The target is a YdhG-like domain-containing protein from Lactobacillaceae.

Target sequence: MAFYDDYLAKIENPDHRQKMARVLQWVEKRYPNLAGRIAWNQPMFTDHGTFIIGFSVAQKHFAFAGEDEVIAVFGPEFDRLGLSYGKKLVRVSFDQEVPYDLLAKVIEYNIADKQDCQTFWRPRAK

Starting minibinder: SKEERIKILEKEFKSLKKQFKSLFKAVKAGNQGATVDTNLEYMDKSAIISLQNDVTSGMYDTADYVFMGLEEIYYMRKDQIKSQ

All structures and binding outcomes here are computed predictions, not measurements.

Problem: What happens with E to M at position 71, in the binder's third helix?

Solution: The modelled interaction gets weaker, so the starting design remains the parent, the best design so far. E71 forms salt bridges with target K88 and R124. Methionine cannot, but its placement is too uncertain to establish the cause.

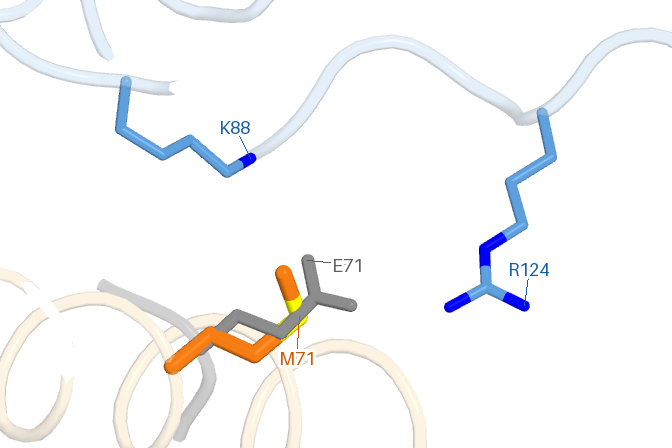
E to M at position 71, with the old side chain gray, the new one orange, and target K88 and R124 blue. Throughout, dashed lines are the polar contacts of just the one model drawn; the text goes by what most predictions agree on, which may be fewer bonds.

Problem: What about E to Q at neighboring position 72?

Solution: The modelled interaction gets much stronger, and this variant becomes the parent. E72 rests against target W121, whereas Q72 hydrogen-bonds to target Q42. Binder Y60 and Y65 also gain hydrogen bonds, to target R37 and W40 respectively. A neutral amide probably suits this partly aromatic site better than a charge.

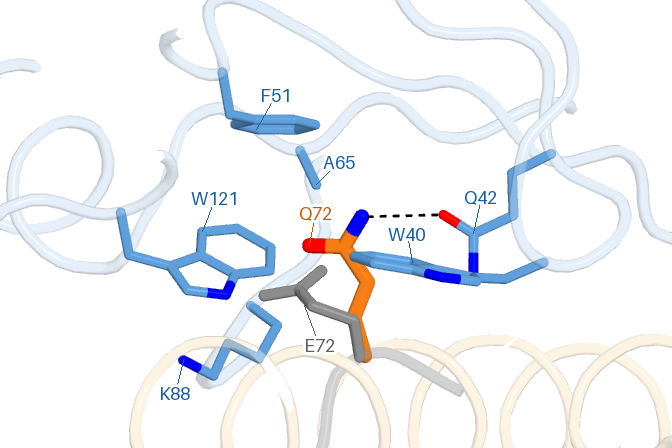
E to Q at position 72, among target W40, Q42 and W121.

Problem: Farther along that helix, how does D to F at position 79 fare?

Solution: This swap greatly weakens the modelled interaction and is dropped. Phenylalanine still touches target L89 and R91, but loses aspartate's salt bridge to R91 and hydrogen bond to target H61. Binder S83 also loses its bond to the target backbone. Nonpolar contact apparently cannot replace these polar links.

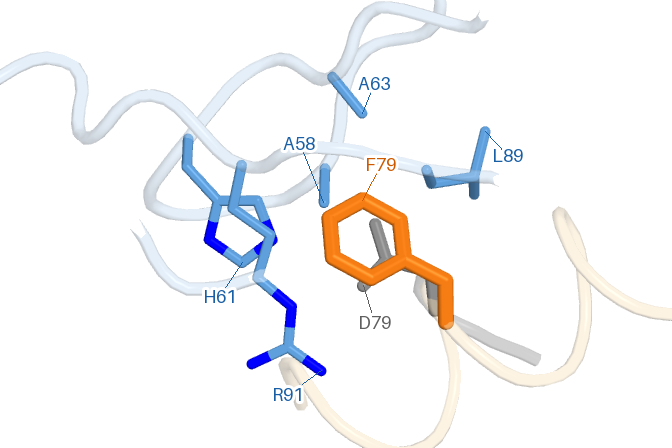
D to F at position 79, near target H61, L89 and R91.

Problem: Does Y to M at position 75, also in the third helix, matter?

Solution: The modelled interaction holds steady, so Y75 stays. Tyrosine lies against target K87 and K88, while methionine reaches only K88, suggesting that the K87 contact adds little.

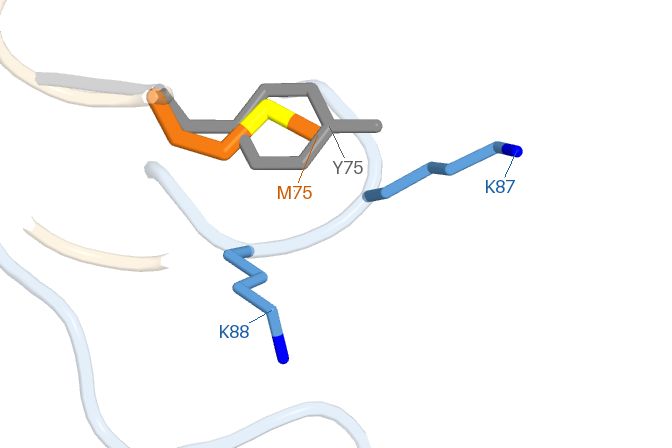
Y to M at position 75, beside target K87 and K88.

Problem: What comes of pairing D to Q at loop position 44 with Y to V at third-helix position 65?

Solution: Together they weaken the modelled interaction, and neither is kept. Q44 preserves the hydrogen bond to target N41. V65 touches target F120 and W121 but gives up tyrosine's packing and hydrogen bond with target W40, which now bonds to binder Y60. Either swap could be responsible.

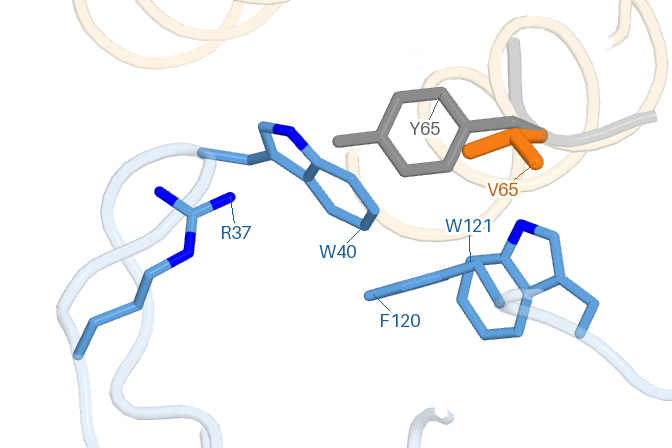
Y to V at position 65, near target W40, F120 and W121.

Problem: In the second helix, what does A to Y at position 47 do?

Solution: The modelled interaction becomes far weaker, so alanine stays. Both residues touch target W40, but tyrosine also reaches target N41, and binder D44 loses its hydrogen bond there. The large ring may crowd a spot suited to a methyl group.

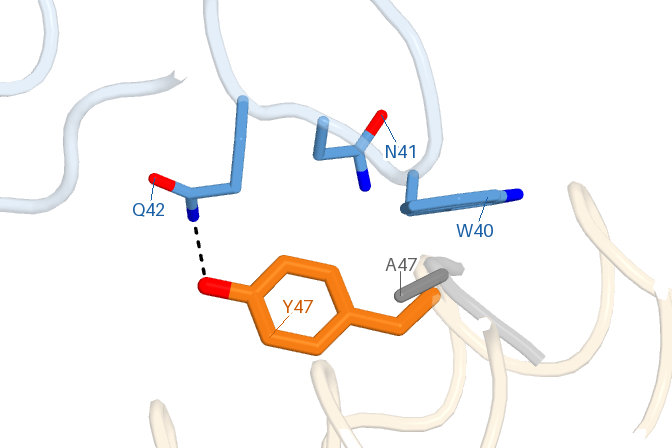
A to Y at position 47, beside target W40, N41 and Q42.

Problem: How about M to F at position 76, in the third helix?

Solution: A stronger modelled interaction makes this the new parent. Phenylalanine keeps methionine's contacts with target Q42, F55, S56 and L89 and adds target A63 and A65. Its broad ring seems to cover these strands more fully. Nearby, binder Q80 gains a hydrogen bond to target S56, although binder S83 loses its backbone partner.

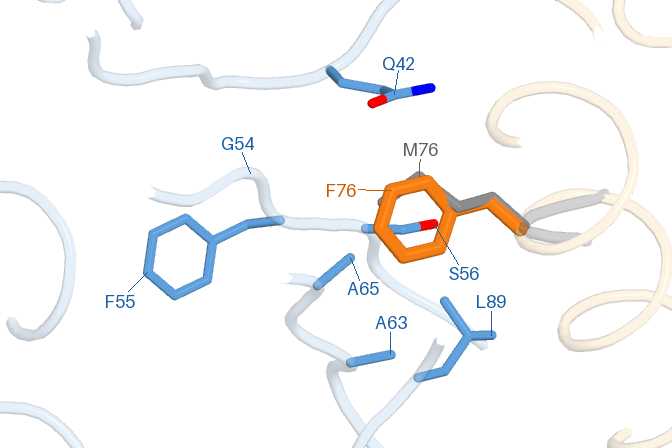
M to F at position 76, against target F55, S56, A63 and A65.

Problem: What follows from Y to Q at position 65?

Solution: The modelled interaction is about the same, and the parent stands. Glutamine trades tyrosine's contacts with target W40 for hydrogen bonds to the backbone of target F120 and W121, while binder M59 and Y60 settle against F120. The gains and losses may cancel.

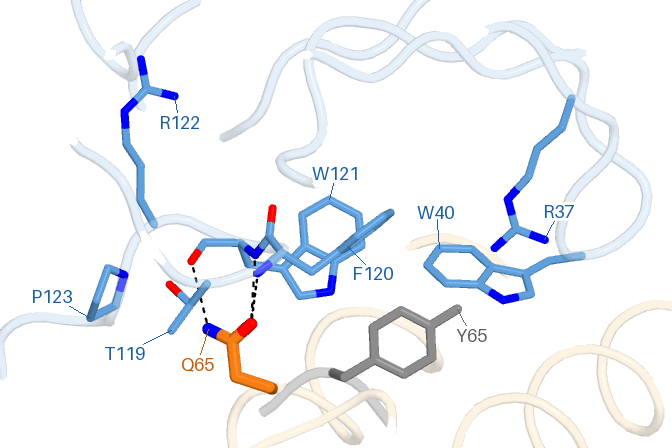
Y to Q at position 65, near target W40, F120 and W121.

Problem: And Y to F at loop position 60, together with Y to Q at position 65?

Solution: The pair strengthens the modelled interaction, and both swaps enter the parent. F60 gives up tyrosine's hydrogen bond to target R37 and nestles against target W40 and F120, as does binder M59. Binder D54 gains a salt bridge to R37, and Q65 again bonds to the target backbone. Since Q65 alone changes little, the gain appears to need F60, though the two may cooperate.

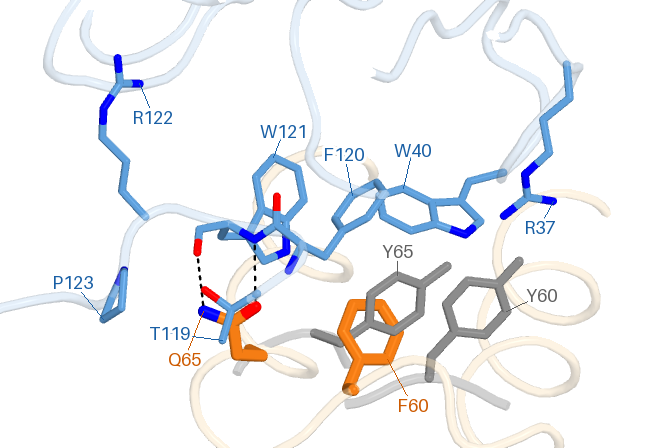
Y to F at position 60 and Y to Q at position 65, with target R37, W40, F120 and W121.

Problem: What if the third helix takes F to D at position 67 and E to D at position 71?

Solution: Little changes in the modelled interaction, and neither swap is kept. F67 touches target R124, and E71 pairs with target K88 and R124, while neither short aspartate holds a lasting contact. Those interactions seem dispensable in this parent.

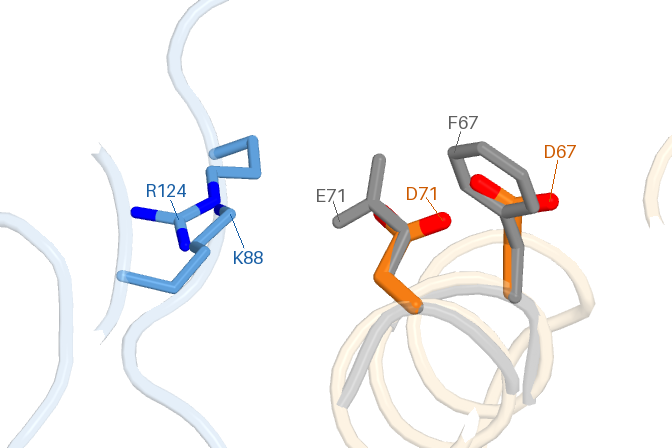
F to D at position 67 and E to D at position 71, with target K88 and R124.

Problem: Does D to H at loop position 61 make a difference?

Solution: The modelled interaction stays level, so D61 remains. Aspartate grazes target Q118 and T119. Histidine sits more fully against T119, apparently to little benefit.

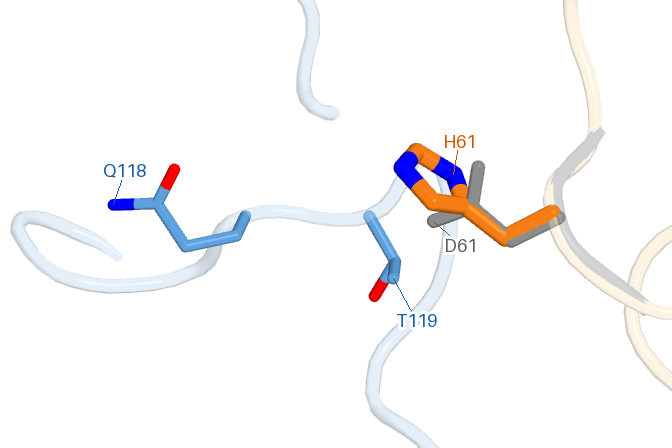
D to H at position 61, beside target Q118 and T119.

Problem: How does D to W at position 64, early in the third helix, play out?

Solution: With the modelled interaction essentially unchanged, the parent stays. Tryptophan replaces a salt bridge to target R124 with packing against target P123 and R124. Binder M68 and E71 lose their hold on R124, perhaps offsetting the added surface.

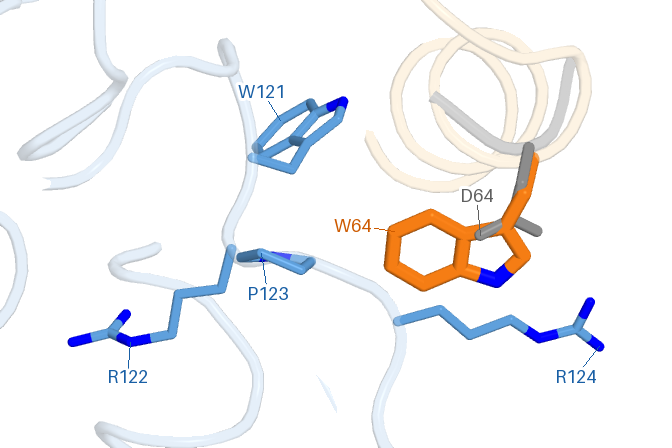
D to W at position 64, near target P123 and R124.

Problem: What about D to F at position 61 plus F to Q at position 67?

Solution: The modelled interaction is neither stronger nor weaker, and both swaps are set aside. F61 leans on target T119, while Q67 only brushes target R124. This fits the other variants at these positions, where contacts shift with little consequence.

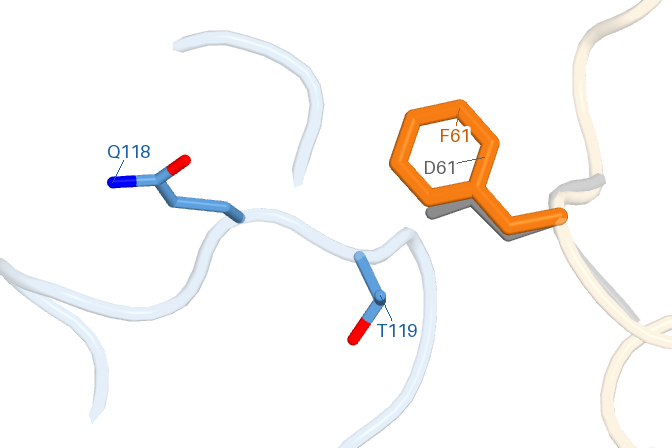
D to F at position 61, beside target Q118 and T119.

Problem: Back in the second helix, what does L to D at position 51 do?

Solution: The modelled interaction weakens sharply, so leucine stays. Aspartate still touches target W40, but binder M59 and F60 lose contact with that ring, and binder D64 loses its salt bridge to target R124. A charge probably disrupts the hydrophobic cluster around W40.

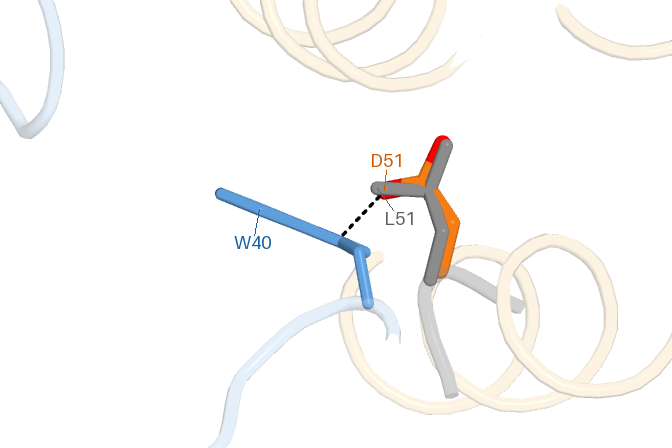
L to D at position 51, against target W40.

Problem: And L to M at position 51?

Solution: This variant's modelled interaction roughly matches the parent's, and L51 is retained. Methionine also lies against target W40. Set beside aspartate, this suggests that nonpolar character matters more here than exact shape.

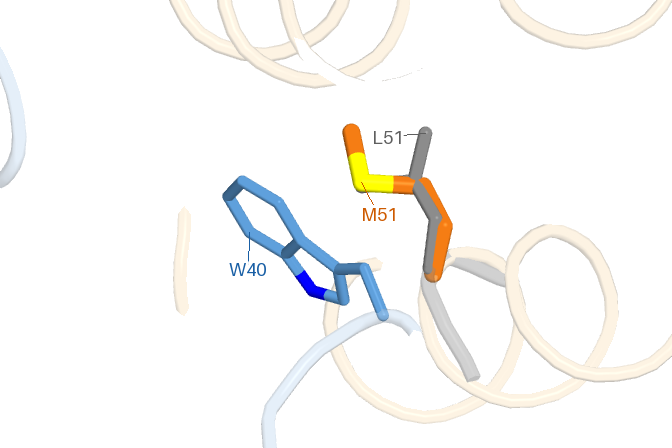
L to M at position 51, against target W40.

Problem: What is the effect of F to W at position 67?

Solution: The modelled interaction hardly moves, so F67 stays. Phenylalanine rests on target R124, whereas the larger tryptophan only skims it, again suggesting a minor contact.

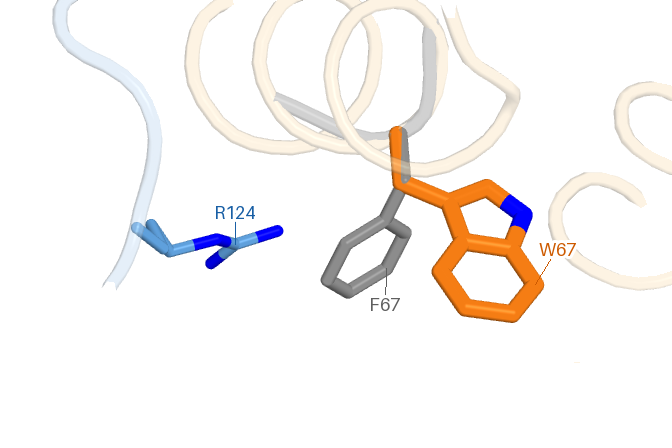
F to W at position 67, near target R124.

Problem: How does E to Y at position 71 compare with the parent?

Solution: The modelled interaction is comparable, and E71 remains. Tyrosine loses the salt bridges to target K88 and R124 but lies along K88, while binder Y75 gains contacts with target K87 and L89. A charge here appears optional, so the contacts leave methionine's result in the starting design unexplained.

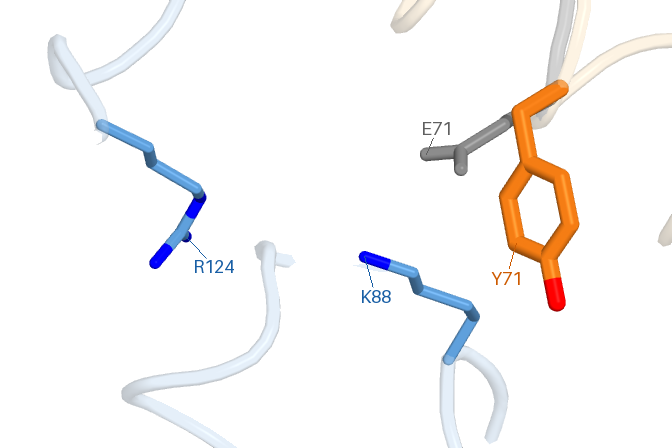
E to Y at position 71, with target K88 and R124.

The best design carries Y to F at position 60, Y to Q at position 65, E to Q at position 72 and M to F at position 76. Its interface is confidently predicted, and its modelled interaction is much stronger than the starting design's.

Final sequence: SKEERIKILEKEFKSLKKQFKSLFKAVKAGNQGATVDTNLEYMDKSAIISLQNDVTSGMFDTADQVFMGLEQIYYFRKDQIKSQ

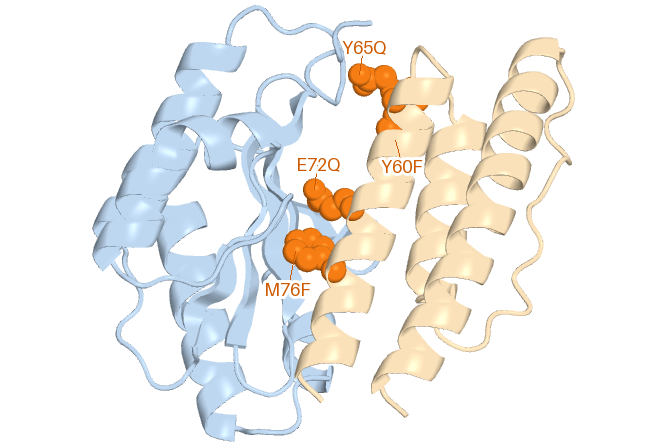
The final complex, with the target pale blue, the binder pale orange and the changed side chains as orange spheres.

The predictions favor a nonpolar cluster around target W40: small alanine at binder position 47, leucine or methionine at 51, and phenylalanine at 60, accompanied by a backbone-bonding glutamine at 65. Along the target's strands, they favor neutral glutamine at binder position 72, phenylalanine at 76, and aspartate at 79 facing target H61 and R91.

Binder positions 61, 64, 67 and 75 tolerate the swaps tried, while 71 gives mixed results. The predictions argue most strongly against a bulky ring at 47, a negative charge at 51 or 72, and a hydrophobic ring in place of the aspartate at 79.